# Reshaping a minibinder for a DUF4145 domain-containing protein

The target is a DUF4145 domain-containing protein from unclassified Betaproteobacteria.

Target sequence: MRSAQNTGSRGVFGDMASLLKHLPHHQEPTALILLKGHLLVEELLRGYIDRKLPNPTAFKHDQFLFAKILMLCRALTPPNVKSWAFDAAKKLNDVRNEIAHELDSPKVKSKLENFISLVEQHAKKSVFPPKERGEARLYMAISDLHNELVHVLHAKES

Starting minibinder: MEEIIKEMEKVLEEIEKTKGKEVAKDLKYFLFNPPLFNLVFGNEEEAKEARKIKIERLKKLKNQ

Co-folded model of the target and the binder:
């Protein structure tokens, strides 16, 4: 087991605290899962940039938000490496941004389902049967996305 | 429960051997995030089922 995780310390607490201030009480578990999952995906993407760029400090990736980081990761990935992961990561970010923009937005529910269903389609296994287990579906969708990104972002050029 | 965790660790060791230390490290980072997992799976039976699903997903990744 790794003795220390540095991937969550930069800006994470501030973003989380700000979003939590505005969450309706009844939406807190879903928002927490989304924010923590989004953070874990973001850290994976930023680590990829650090590995792939010859001089990553010149880019200063911590000055860019998730959308730009994702775009660069996609650009650094060879075109023969095909995966649903980048589209799913974009949809995950869309949900996270919608919550940050308007906590009670009616769009949150539809964007959340859009993200989850995309991942479930490609993972080819239903995680849990009932709709009332939305938190479990979200968690597993983020977990499956993270796994696919690890696979894609460590793929070797052919 | 302990058998399930041991199986998960065994699959991660196999992944480390075939795909490299950094792949396994990144997978472990999400996999062993207890605060997030426990937020979702408070019921022991659900937690066992969720871990079984995660093991199946790791085995699939191992064979890619």

All structures and binding outcomes here are computed predictions, and none has been measured.

## Trial 1: Val40 to Ala

Binder Val40 sits against target Ile33, Ala136 and Tyr139, and its backbone hydrogen-bonds to target Arg133. With alanine, the design is a far poorer predicted binder. Of those partners Ala40 keeps only Tyr139, and the lost packing probably matters in this setting.

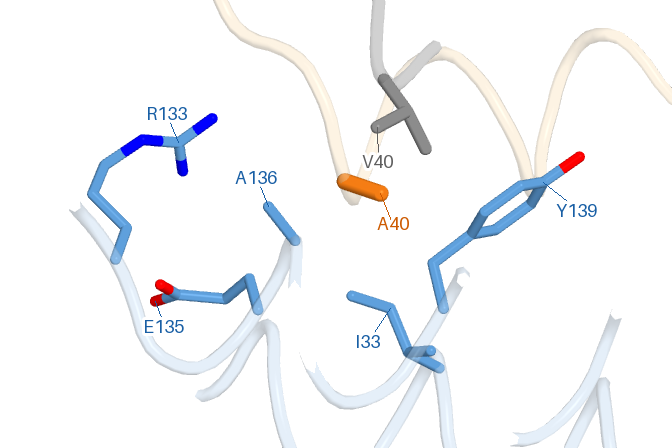
Val40 (gray) to Ala (orange), with target residues including Ile33, Ala136 and Tyr139 in blue. Dashes in these pictures mark polar contacts in a single prediction; the discussion ignores those that don't recur across predictions.

## Trial 2: Lys54 to Glu and Arg57 to Lys

In the binder's fourth helix, Lys54 hydrogen-bonds to target Tyr139, while Arg57 forms a salt bridge with target Asp144. The variant is predicted to bind much worse. It cannot be placed reliably on the target, and neither replacement can be blamed alone.

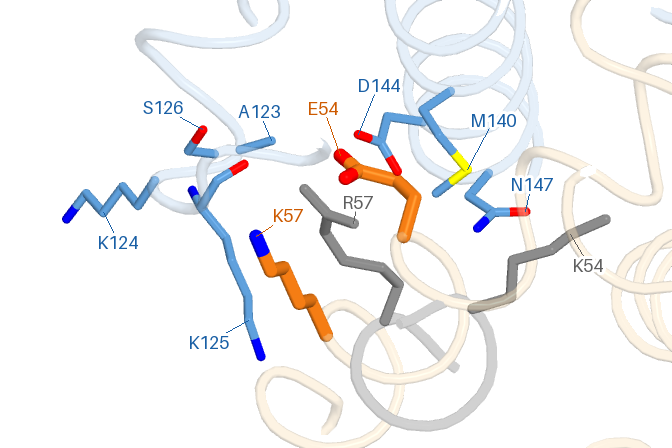
Lys54 to Glu and Arg57 to Lys, overlaid on the earlier pose near target Met140 and Asp144.

## Trial 3: Phe30 to Tyr and Glu56 to Asp

Binder Phe30, in the second helix, nestles among target Leu40, Tyr139, Ile142, Ser143 and His146; binder Glu56 has no lasting target contact. Predicted binding is far worse, with no dependable placement. Burying a hydroxyl in this largely nonpolar pocket may be costly, though aspartate could also weaken the fourth helix.

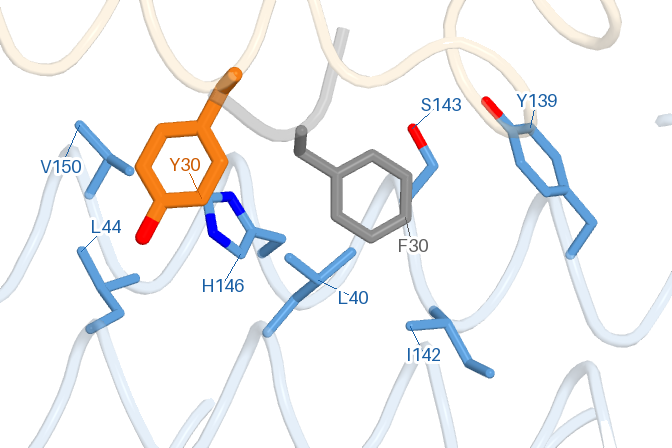
Phe30 to Tyr, overlaid on the earlier pose among target Leu40, Ile142 and His146.

## Trial 4: Tyr29 to Lys and Gly42 to Pro

Binder Tyr29 rests on target Leu40, while binder Gly42 lies in a loop without a steady partner. The result is a better predicted binder and becomes the current lead. Lys29 forms a salt bridge with target Glu43, and proline may stiffen the loop. Either could account for the gain.

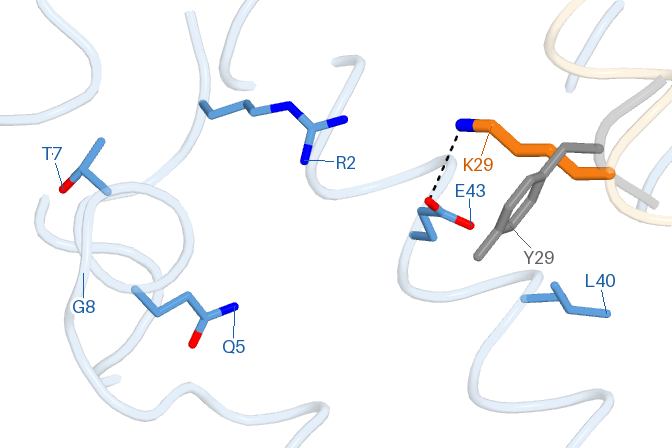
Tyr29 to Lys, near target Leu40 and Glu43.

## Trial 5: Leu27 to Phe and Phe30 to Gln

Binder Leu27 touches target Asn147 and Val150, one helical turn from the pocket-filling Phe30. This pair is predicted to bind much worse than the current lead, and its position is uncertain. Polar glutamine may fill the pocket badly, or the new ring may crowd its neighbors.

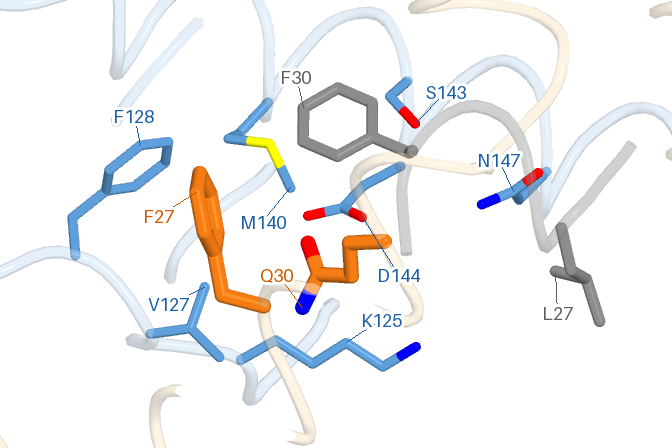
Leu27 to Phe and Phe30 to Gln, with target Phe128, Met140, Ser143 and Asn147.

## Trial 6: Leu36 to Tyr and Val40 to Lys

Both residues belong to the binder's third helix and contact target Ile33 and Tyr139. Replacing them gives a far poorer predicted binder with no convincing bound arrangement. A bulky ring and a charge could each be hard to fit on this hydrophobic patch.

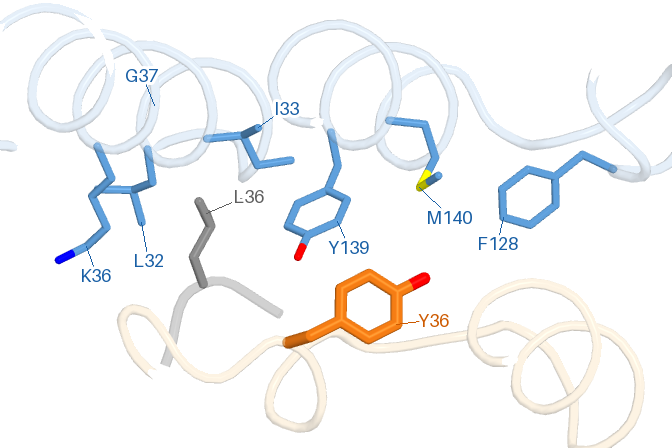
Leu36 to Tyr, overlaid on the earlier pose beside target Ile33, Lys36 and Tyr139.

## Trial 7: Val40 to Ile

This replacement adds one carbon where binder Val40 meets target Ile33, Ala136 and Tyr139. The design is predicted to bind worse. Ile40 keeps the same partners, but binder Lys54 and Arg57 lose packing against target Tyr139 and Met140, respectively. The extra bulk may nudge the neighboring helix.

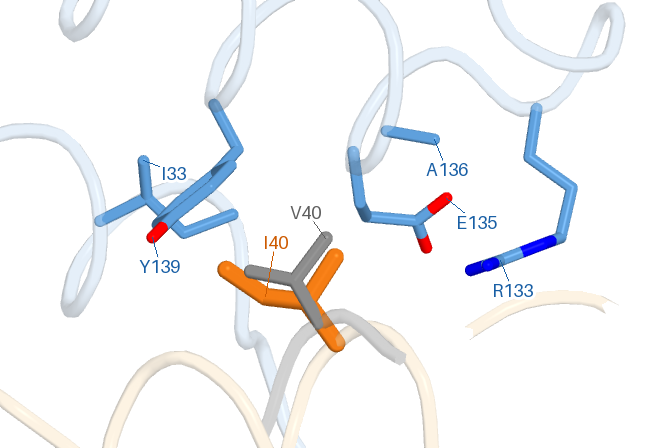
Val40 to Ile, beside target Ile33, Ala136 and Tyr139.

## Trial 8: Arg57 to Lys and Lys60 to Glu

Binder Arg57 touches target Met140 and pairs with target Asp144, while binder Lys60 lies near another positive charge, target Lys124. The variant is predicted to bind better and becomes the current lead. Lys57 preserves the Asp144 salt bridge, and Glu60 forms one with Lys124. Turning repulsion into attraction is a plausible cause, although the two replacements are not separated.

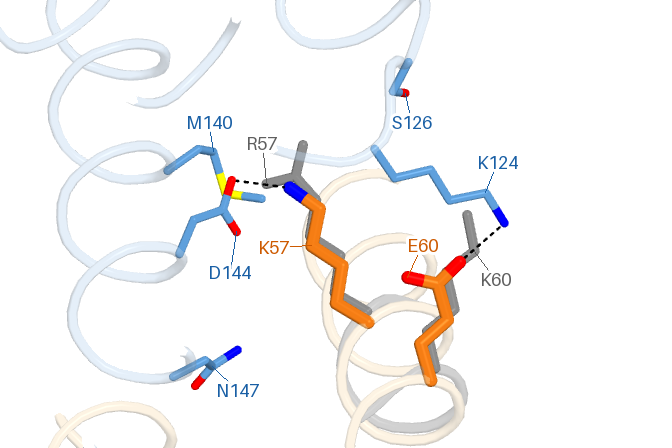
Arg57 to Lys and Lys60 to Glu, with target Lys124, Met140 and Asp144.

## Trial 9: Asp26 to Thr and Phe41 to Tyr

Binder Asp26 hydrogen-bonds to target His154. Binder Phe41 reaches from a loop to target Phe128, Ala136, Tyr139 and Met140. The outcome is a much poorer predicted binder that cannot be positioned with confidence. Threonine might miss the hydrogen bond, or tyrosine's hydroxyl might suit the nonpolar surroundings badly.

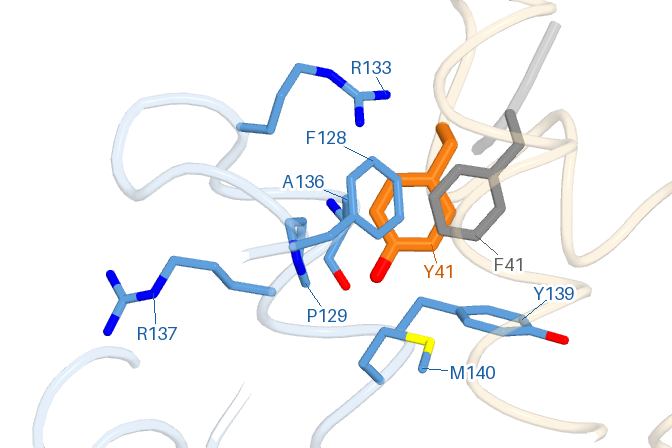
Phe41 to Tyr, overlaid on the earlier pose near target Phe128, Ala136 and Tyr139.

## Trial 10: Pro34 to Glu

Binder Pro34 starts the third helix and makes no persistent target contact. Glutamate gives a better predicted binder, which becomes the current lead. Glu34 has no steady partner either, although binder Glu46 gains packing against target Arg133. Direct contacts do not explain the gain; altered helix geometry or overall charge might.

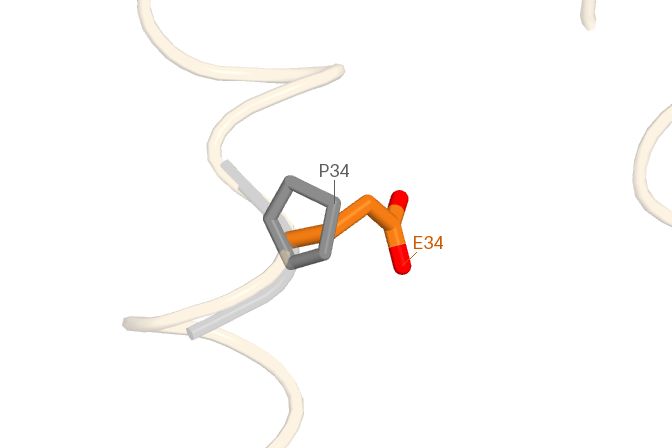
Pro34 to Glu, with no target residue close enough to be drawn.

## Trial 11: Asn33 to Glu and Phe41 to Glu

Binder Asn33 only grazes target Leu40, whereas binder Phe41 lies against target Phe128, Ala136 and Tyr139. With both acids, the design is predicted to bind far worse and has no trustworthy placement. Putting charge into a hydrophobic site is the likelier problem, but Glu33 may contribute.

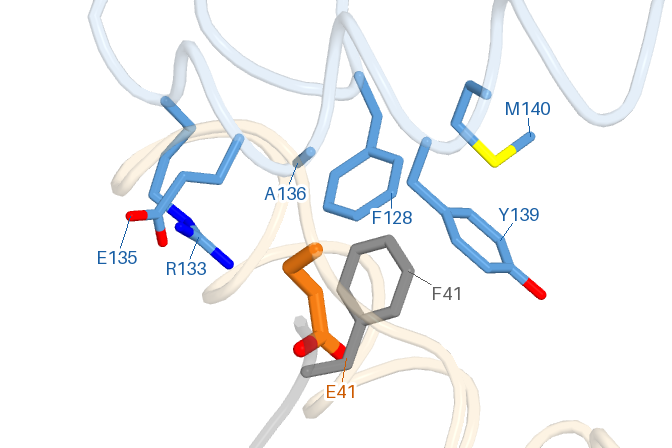
Phe41 to Glu, overlaid on the earlier pose near target Phe128, Ala136 and Tyr139.

## Trial 12: Phe41 to Ile

Here the binder ring spanning target Phe128, Ala136 and Tyr139 becomes a smaller, branched hydrocarbon. This is a far poorer predicted binder. Ile41 still reaches the first two but loses Tyr139, suggesting that the site needs phenylalanine's reach and flat shape as well as its nonpolar character.

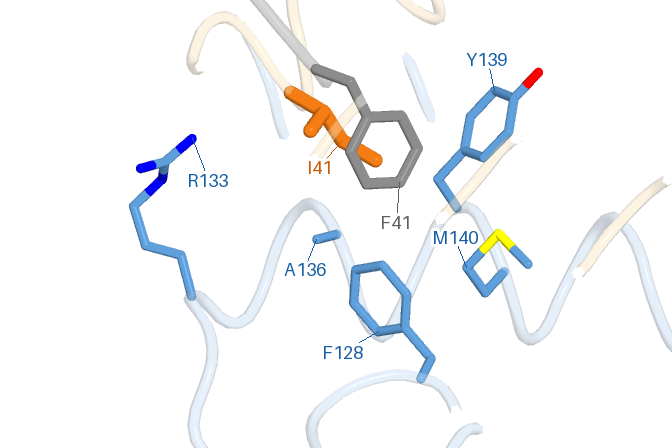
Phe41 to Ile, with target Phe128, Ala136 and Tyr139.

## Trial 13: Leu27 to Lys

Binder Leu27 leans on target Asn147 and Val150. With lysine, the design is predicted to bind much worse. Lys27 still touches Val150 and even hydrogen-bonds to Asn147, but that bond probably cannot repay the cost of partly shielding a charge from water.

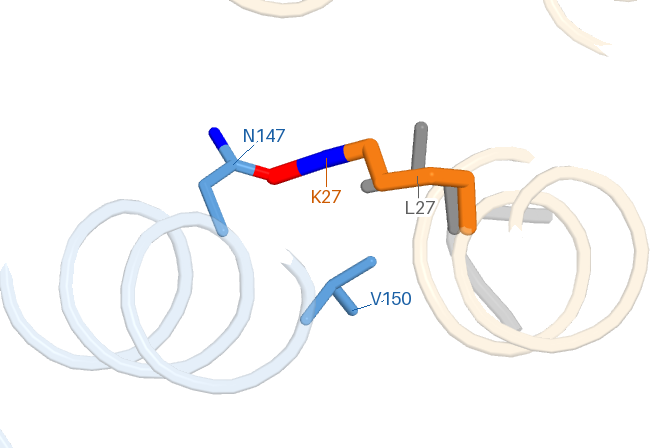
Leu27 to Lys, beside target Asn147 and Val150.

## Trial 14: Glu46 to Asp and Ile53 to Val

Binder Glu46 forms a salt bridge with target Arg133, and binder Ile53 contacts target Phe128 and Met140. Shortening both leaves predicted binding about the same, so the current lead stays. Asp46 loses the bridge, while Val53 touches target Ser126 and Met140. New contacts, including a hydrogen bond from binder Lys57 to the backbone of target Lys124, may compensate.

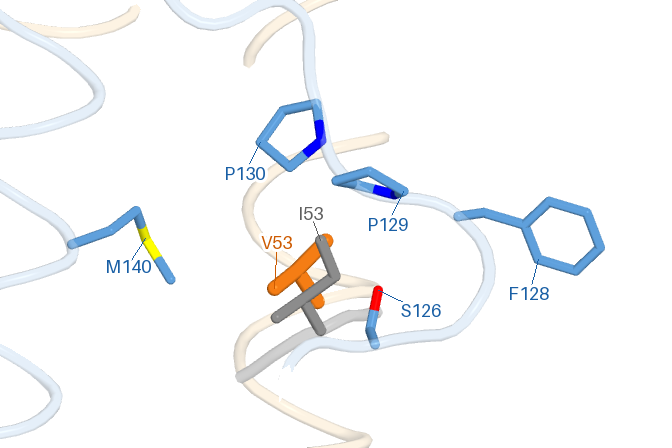
Ile53 to Val, near target Ser126, Phe128 and Met140.

## Trial 15: Lys19 to Phe and Leu36 to Arg

Binder Lys19, in the first helix, just brushes target Ser158; binder Leu36 fits against target Ile33, Lys36 and Tyr139. The variant is a much poorer predicted binder with an unresolved position. Arginine may disrupt the packing and repel target Lys36, though an effect of Phe19 cannot be excluded.

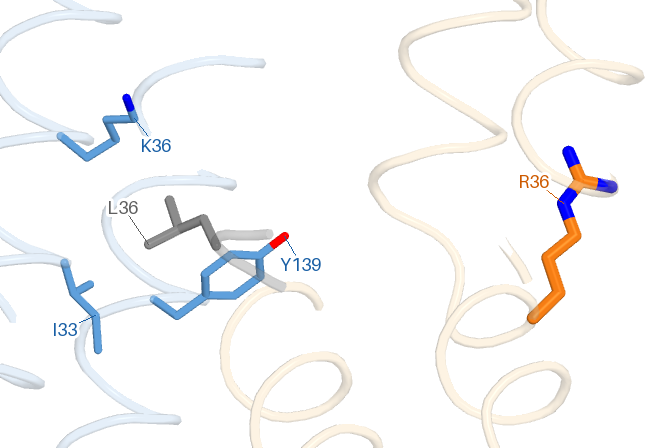
Leu36 to Arg, overlaid on the earlier pose beside target Ile33, Lys36 and Tyr139.

## Trial 16: Val40 to Ala and Glu46 to Lys

Binder Val40 contacts target Ile33, Ala136 and Tyr139, and binder Glu46 pairs with target Arg133. The design is predicted to bind about as well as the current lead, which is retained. Ala40 keeps only Tyr139, and Lys46 has no stable partner.

Alanine alone is very costly in trial 1, so its effect appears to depend on the surrounding sequence. Added packing from binder Leu39 onto target Ile33 may help, but the contacts do not settle the difference.

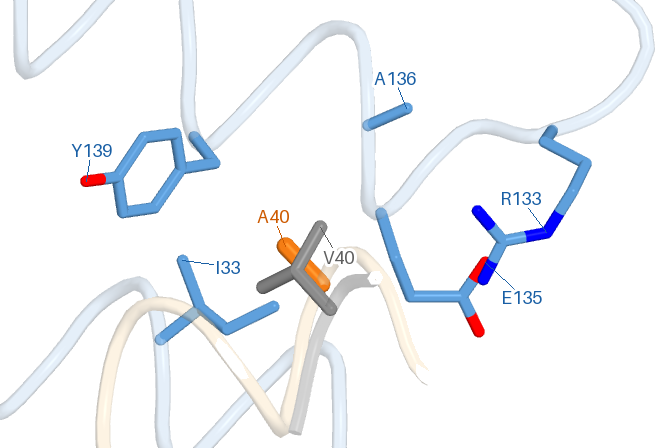
Val40 to Ala, with target Ile33, Arg133, Ala136 and Tyr139.

## Trial 17: Lys54 to Glu

Binder Lys54 lies along target Tyr139 and hydrogen-bonds to it. Reversing the charge yields a comparable predicted binder, and the current lead stands. Glu54 also hydrogen-bonds to Tyr139, whose hydroxyl can donate or accept. Both replacements from trial 2 are now present without a penalty, again suggesting that context matters.

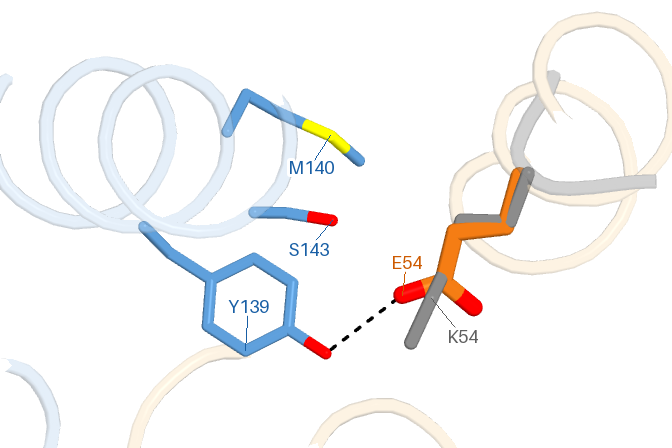
Lys54 to Glu, near target Tyr139, Met140 and Ser143.

## Trial 18: Asp26 to Leu and Leu36 to Asp

Binder Asp26 touches target Leu44 and Val150 and hydrogen-bonds to target His154, while binder Leu36 covers target Ile33, Lys36 and Tyr139. The swap is predicted to bind far worse, with no reliable bound structure. Leucine's side chain cannot hydrogen-bond and aspartate suits nonpolar packing poorly, so either could be responsible.

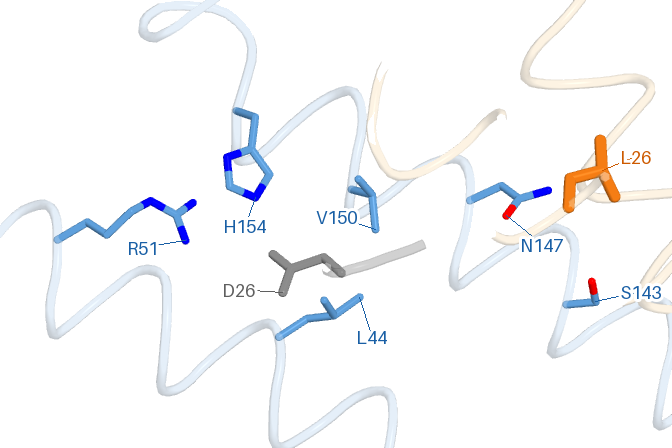
Asp26 to Leu, overlaid on the earlier pose near target Leu44, Val150 and His154.

## The final design

The best design is the one from trial 10, a far better predicted binder than the start, with a confidently modelled interface. It carries Tyr29 to Lys, Pro34 to Glu, Gly42 to Pro, Arg57 to Lys and Lys60 to Glu.

Final sequence: MEEIIKEMEKVLEEIEKTKGKEVAKDLKKFLFNEPLFNLVFPNEEEAKEARKIKIEKLKELKNQ

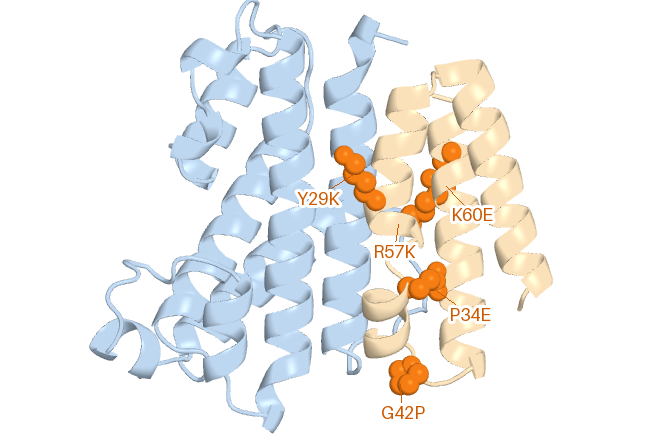
The final complex, with the target pale blue, the binder pale orange and side chains that differ from the start as orange spheres.

## What this target wants from a binder

The predictions favor a closely fitted hydrophobic core around target Tyr139, supplied by binder Phe30, Leu36, Val40 and Phe41, with binder Leu27 against target Val150. Single replacements support leucine at 27, phenylalanine at 41 and valine at 40, although alanine at 40 is tolerated in one combination. The case for Phe30 and Leu36, and for Asp26 as a hydrogen-bond partner of target His154, rests on paired replacements.

The predicted gains come from outside that core. Favored designs keep a positive residue at binder position 57 for target Asp144 and carry Glu34 and Pro42 off the contact surface. They also offer Lys29 to target Glu43 and Glu60 to target Lys124, though neither salt bridge persists in the final model. Binder positions 46, 53 and 54 appear more forgiving.

The predictions argue against putting charges, polar groups or extra bulk into the hydrophobic contacts, even when the replacement brings a new hydrogen bond.